The binder covers a surface of strands, loops and helices on an ImmA/IrrE family metallo-endopeptidase from Lactobacillaceae. It is an 84-residue minibinder that meets this target mainly through its first two helices.

Target sequence: MYNTQMNDVVDWLLKLCKNLNIKVTLSPSWLSNWPSRSLASLRLIYYNPNWNPRYELPISLAHEMGHVITESPDYNQLNSEVFNLKVEDAADVIAIQLILKYINLHDLHFETETQLAETFAIPYYMLHDLDLVVKHQEQLKLLTNSTEFSNEGLFSLSM

Starting binder: MSYSDQNLIEQLEQMAEDYTAAQAKPLINMLNDIIDAFEKEGMDPKESKIVKRMKELVEALEEGADEKEIIKLIKKAGKVVASN

Predicted structure:
Amino acid sequence: MYNTQMNDVVDWLLKLCKNLNIKVTLSPSWLSNWPSRSLASLRLIYYNPNWNPRYELPISLAHEMGHVITESPDYNQLNSEVFNLKVEDAADVIAIQLILKYINLHDLHFETETQLAETFAIPYYMLHDLDLVVKHQEQLKLLTNSTEFSNEGLFSLSM
Amino acid sequence: MSYSDQNLIEQLEQMAEDYTAAQAKPLINMLNDIIDAFEKEGMDPKESKIVKRMKELVEALEEGADEKEIIKLIKKAGKVVASN
Repeated sequence: MYNTQMNDVVDWLLKLCKNLNIKVTLSPSWLSNWPSRSLASLRLIYYNPNWNPRYELPISLAHEMGHVITESPDYNQLNSEVFNLKVEDAADVIAIQLILKYINLHDLHFETETQLAETFAIPYYMLHDLDLVVKHQEQLKLLTNSTEFSNEGLFSLSM
Repeated sequence: MSYSDQNLIEQLEQMAEDYTAAQAKPLINMLNDIIDAFEKEGMDPKESKIVKRMKELVEALEEGADEKEIIKLIKKAGKVVASN
């Protein structure tokens, strides 16, 4: 179920990549079963817009952006000192924060976390991290003064 | 071996397995993006070897080398990425 909103999320993420100095390589000739991947040390993402199912494109792109962001030297030093949550994969947390930032910027509302996850195709293995981020979002702002996370080396936790 | 090195190796291996002539132009574009990314930051000796192999592959693609030759060059580039 790919729709205009999914297209808007992808476009927003691609603009954010440009602002973060992340190069995205688009190849329409890629086979539909080739996953998107990142070369984080080069700040480069191979984005496969032909991925099937296409409704996974926003979360898959956000996840690869998470790898580029979290593998930056600036991020690992600061973020590991700031989070007091049991998060297993910082890239997944960033991916969730990117989706939640889109939701907040566009004033989208959901009745349940399950509805949110289904809408953005957030995979089952990320649901624990989604729950942590949603429940602790205000605490993260208060505890971290999250305005110190910037697009140029730190990621803001404020939405 | 870094996460980025492993991803690049897997990408090159999948391309070698699935390559057809229709993918020549997209592959040239992708390789040039990678080459540009390496050259922006100054290169260590391993990275210089990787770029050299990628430039050889780009040249062969531009000259219309046959699929067997292109697959061989893709694998050669992958070996340099995998090497220490």

All structures and outcomes here are computed predictions, not experimental measurements. Every swap is made in the binder, on the best design so far, and is judged against that design.

## Mutant 1: S4L

S4L, applied to the starting design, yields a predicted looser binder. In helix 1, S4 rests against target L39 and hydrogen-bonds to the backbone of A40 and S41 and to the S41 side chain. Leucine's side chain cannot form these bonds, which may explain why the mutant has no reliable pose. Serine stays.

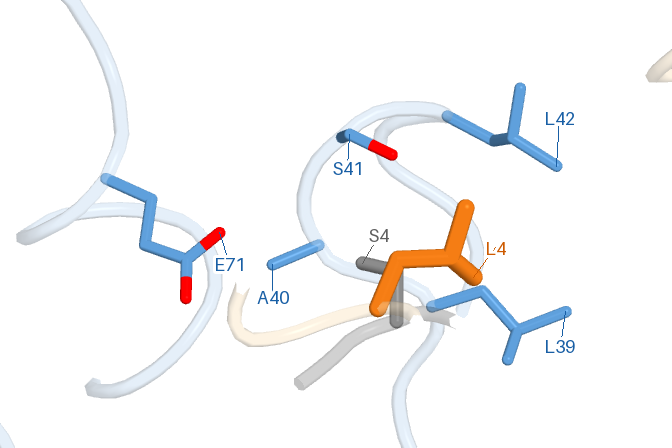
S4L beside target L39, A40 and S41, with the old side chain gray, the new one orange and target residues blue. Throughout, dashed lines are the polar contacts of just the one model drawn; the text goes by what most predictions agree on, which may be fewer bonds.

## Mutant 2: M30Q

With M30Q, predicted binding is diminished. M30, in helix 2, lies against target Y46, whereas the mutant cannot be placed with confidence. A polar amide probably suits that aromatic ring less well, and methionine is kept.

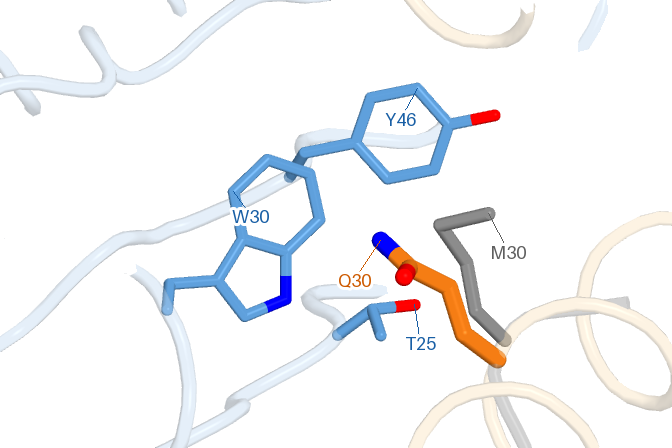
M30Q laid onto the earlier design's pose, near target T25, W30 and Y46.

## Mutant 3: Y3Q, D18Q, D33S

It seems from the prediction that the Y3Q, D18Q, D33S variant binds less strongly. Beforehand, binder Y3 touches target H67, binder D18 touches target L31, and binder D33 meets target K23 while hydrogen-bonding to T25. The new pose is uncertain and no single swap can be blamed. All three are dropped.

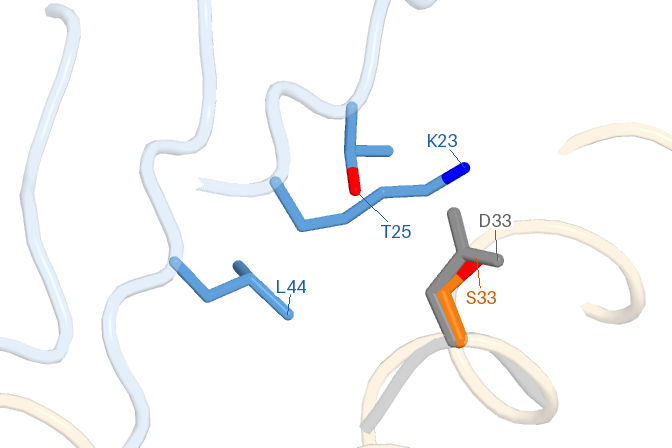
D33S laid onto the earlier pose, near target K23, T25 and L44.

## Mutant 4: D33Y

If D33Y is made, binding is expected to be poorer. Aspartate in helix 2 offers a hydrogen-bond acceptor to target T25 and a negative charge near K23. A bulky, neutral tyrosine plausibly fits less well, though no dependable pose confirms this. D33 remains.

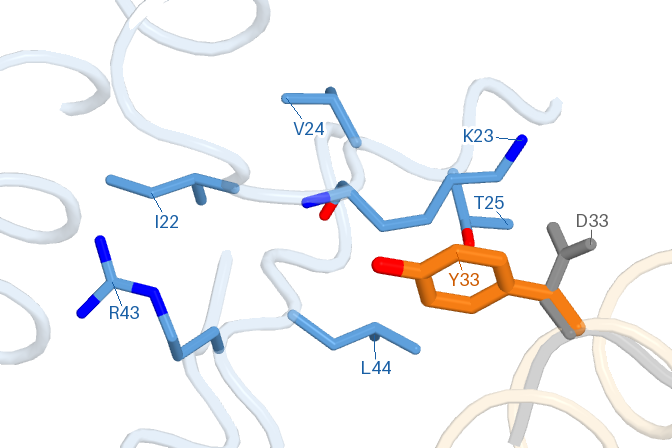
D33Y laid onto the earlier pose, near target K23, T25, R43 and L44.

## Mutant 5: S4D, Q11V, Q14N

Consider S4D, Q11V and Q14N, which together improve predicted binding. All three helix 1 positions keep their partners: D4 retains serine's hydrogen bonds to target A40 and S41, V11 lies against target Y46, and N14 against target W34. Aspartate may accept those bonds more strongly, but the unchanged contacts neither explain the gain nor single out a swap. This becomes the best design so far.

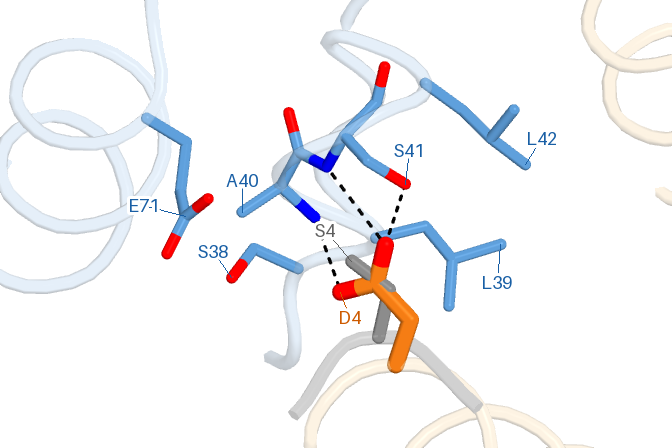
S4D beside target L39, A40, S41 and E71.

## Mutant 6: M15H

M15H, applied to this binder, yields a much looser one in the prediction. M15, in helix 1, only grazes target W34, yet the histidine mutant has no trustworthy pose. So faint a contact does not explain so large a loss. Methionine stays.

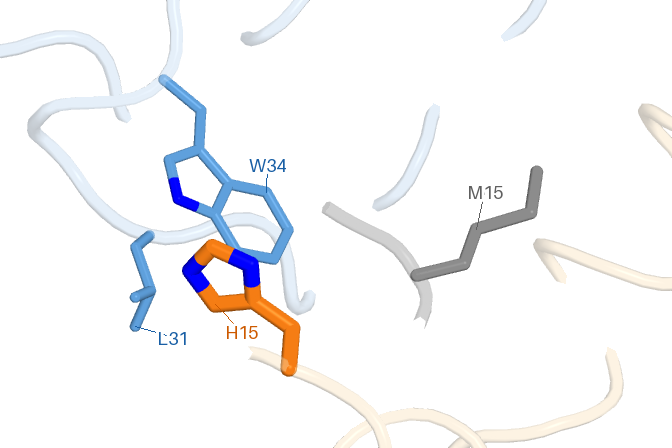
M15H laid onto the earlier pose, near target L31 and W34.

## Mutant 7: Y3H

With Y3H, predicted binding is roughly preserved. Y3, early in helix 1, touches and hydrogen-bonds to target H67, while histidine finds no lasting partner. Elsewhere, binder E10 settles against target R37, and binder D4 nears the like-charged target E71. These changes may balance out, and Y3 is retained.

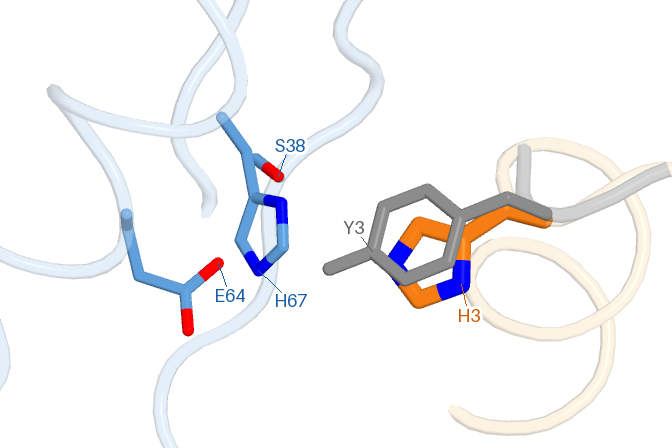
Y3H beside target S38, E64 and H67.

## Mutant 8: Q23H

The Q23H variant seems, as modelled, to bind less strongly. From a binder loop, Q23 touches and hydrogen-bonds to target S29. A stiffer histidine may not reproduce that geometry, although the mutant's pose is unresolved. Glutamine is kept.

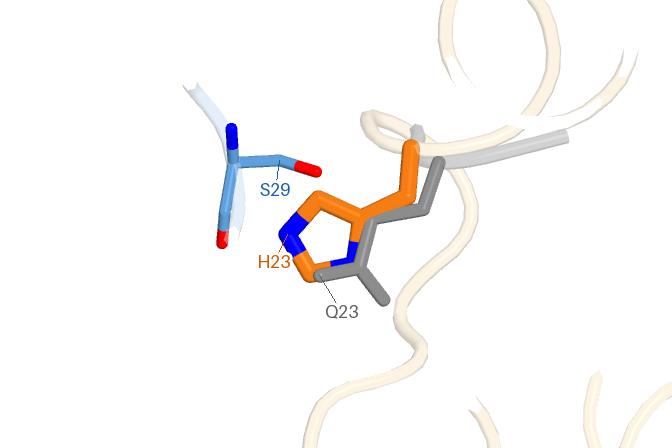
Q23H beside target S29.

## Mutant 9: E41Q

If E41Q is made, binding is expected to be better. Binder E41, in helix 2, has no stable contact, but glutamine settles against target L42. A neutral amide is probably easier to place beside leucine than a carboxylate. Although binder M30 loses a contact with target W30, the swap is carried forward.

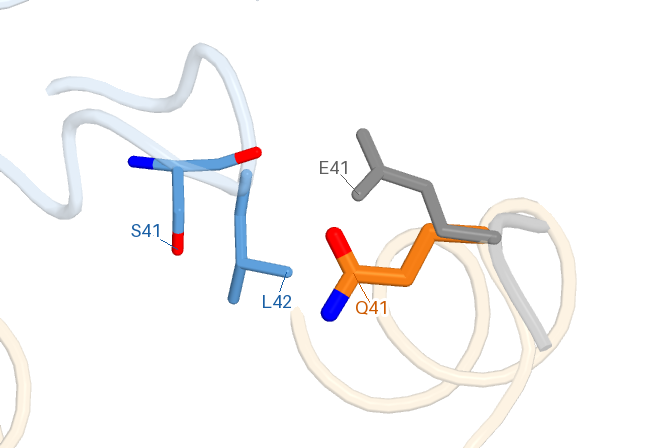
Binder E41Q beside target S41 and L42.

## Mutant 10: D4Y, M15L

Consider D4Y with M15L, which greatly worsens predicted binding. Beforehand, D4 hydrogen-bonds to target A40 and S41, and M15 touches target P28; afterwards, no pose is convincing. As with S4L, a large side chain may disrupt that polar site, but position 15 has also proved sensitive, so either swap could be responsible. Neither is kept.

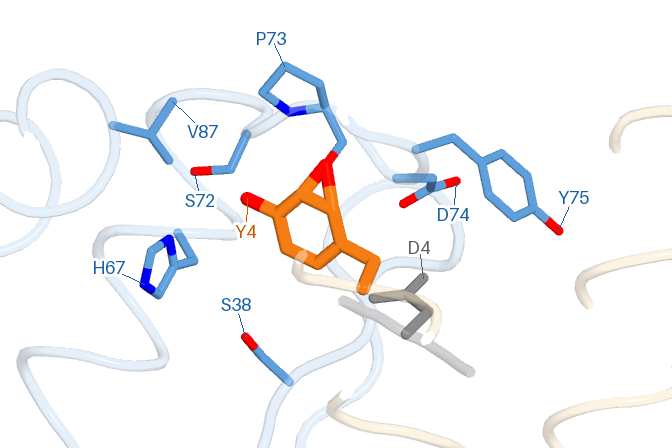
D4Y with target S38, H67, P73 and Y75.

## Mutant 11: N7L, D18Q, F38Y

N7L, D18Q and F38Y, applied together, yield a predicted looser binder. N7 hydrogen-bonds to the backbone of target S38, which leucine merely brushes. Q18 keeps aspartate's contact with target L31 but loses its bond to S29, while binder Y38 meets target L42 as phenylalanine does. Binder Y3 and Q41 also lose contacts. The missing hydrogen bonds are a plausible cause, though no swap is isolated. The set is discarded.

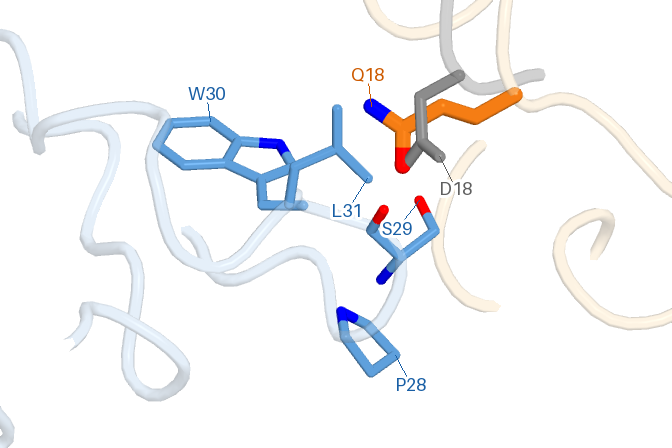
D18Q beside target S29, W30 and L31.

## Mutant 12: Y3R

With Y3R, predicted binding is enhanced. Arginine keeps tyrosine's packing and hydrogen bond with target H67, and adds a hydrogen bond to target S38 and a salt bridge to E64. Its reach and positive charge probably supply what tyrosine and histidine lack. R3 joins the best design so far.

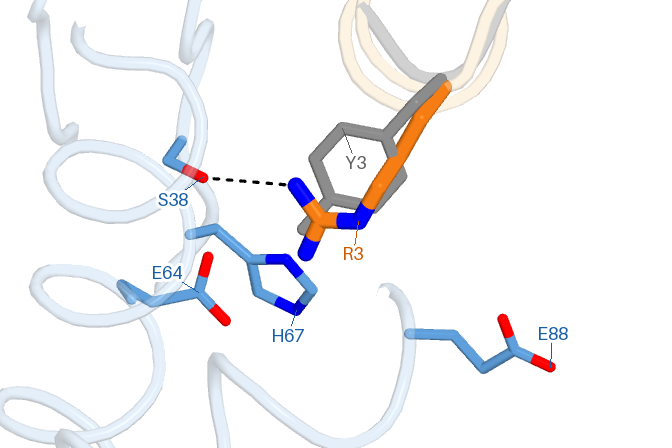
Y3R beside target S38, E64 and H67.

## Mutant 13: L8A

It seems from the prediction that the L8A variant binds far less strongly. L8, in helix 1, presses against target L39, which alanine scarcely reaches. Other contacts shift too: binder V11 moves from target Y46 to R37, and binder P26 leaves target P28. Removing hydrophobic bulk apparently unsettles the wider interface, so leucine stays.

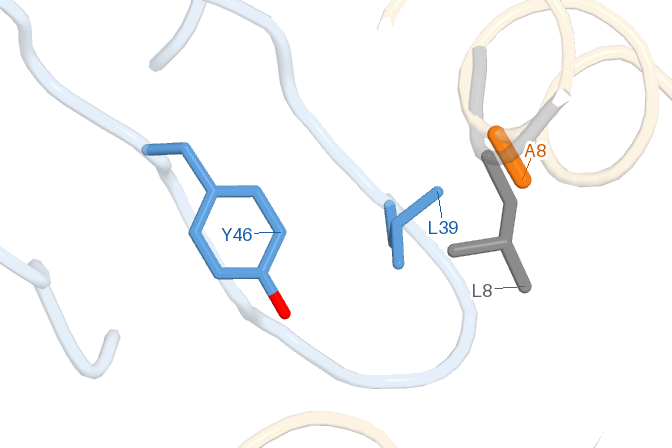
L8A beside target L39 and Y46.

## Mutant 14: P26F

If P26F is made, binding is expected to be much poorer. Binder P26, in helix 2, sits against P28 in a target loop, and the mutant has no clear placement. Phenylalanine may crowd that loop or alter the local shape that proline imposes. The swap is dropped.

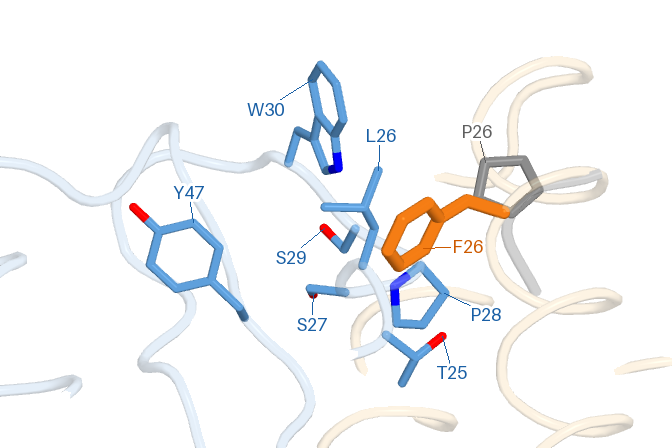
P26F laid onto the earlier pose, near target S27, P28 and S29.

## Mutant 15: M30R

Consider M30R, which worsens predicted binding. M30 touches target P28 and Y46. Arginine contacts target T25, S27 and Y46, with a hydrogen bond to S27 and a backbone hydrogen bond to Y46, but neither it nor binder P26 now meets target P28. As with glutamine, polar chemistry seems a poor replacement for nonpolar packing here. M30 remains.

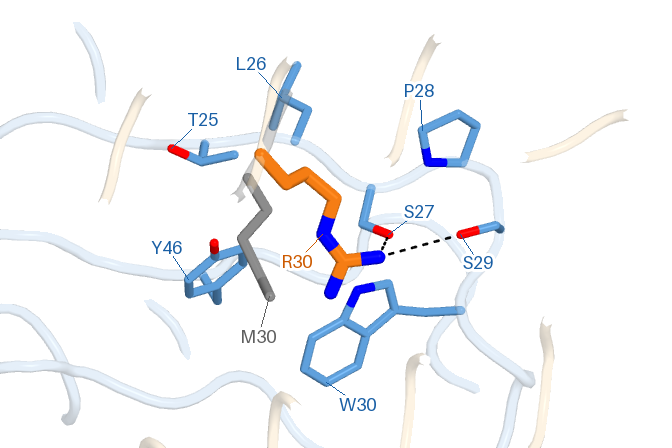
M30R beside target T25, S27, P28 and Y46.

## Mutant 16: I34L, Q41R

I34L and Q41R, applied together in helix 2, yield a predicted tighter binder. Binder position 34 trades target L39 for L44. Where Q41 only skims the surface, R41 hydrogen-bonds to target S41 and lies along L42. Binder Q23 and M30 also regain contacts with target S29 and W30, respectively. The fit appears closer, though neither swap can be credited alone, and both are kept.

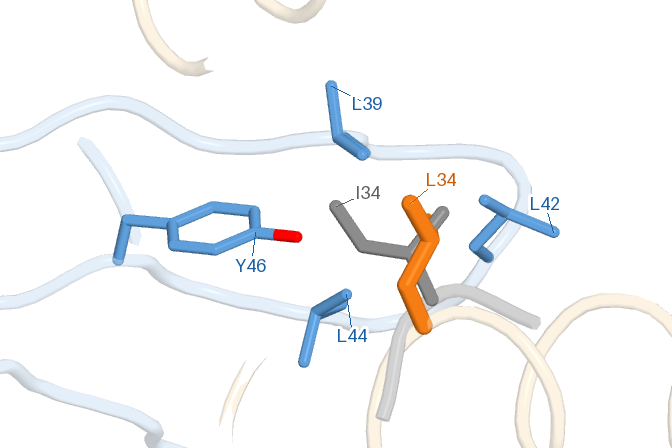
I34L beside target L39, L42, L44 and Y46.

## The resulting design

The best design overall carries Y3R, S4D, Q11V, Q14N, I34L and E41R. It is predicted to bind far better than the start, with a confidently modelled interface.

Final binder: MSRDDQNLIEVLENMAEDYTAAQAKPLINMLNDLIDAFEKRGMDPKESKIVKRMKELVEALEEGADEKEIIKLIKKAGKVVASN

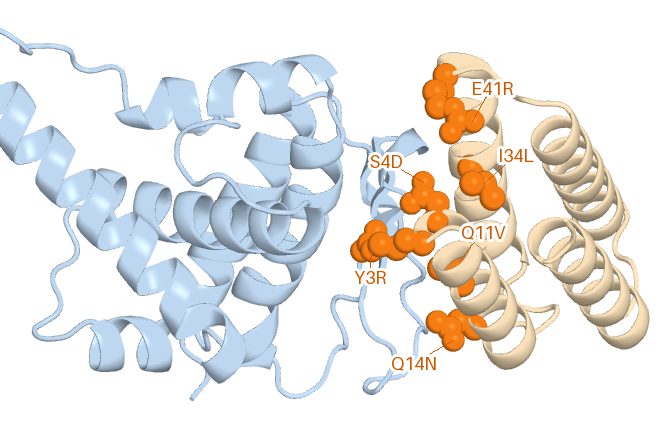
The final complex, with the target pale blue, the binder pale orange and side chains that differ from the start as orange spheres.

## What this target wants

The predictions favor a nonpolar center: binder L8 against target L39, binder P26 against target P28, and binder V11 and M30 against target W30 and Y46. Binder L34, A37 and F38 extend this cover over target L44 and L42.

Around it, they favor well-matched polar groups. Arginine at binder position 3 reaches target E64, a small hydrogen-bonding residue at position 4 meets target A40 and S41, and glutamine or arginine at position 41 lies beside target L42. Binder N7, Q23 and D33 supply hydrogen bonds to target S38, S29 and T25, respectively.

The predictions disfavor large replacements at binder positions 4, 26 and 33, alanine at 8, histidine at 15 or 23, and polar side chains at 30, even one that adds hydrogen bonds.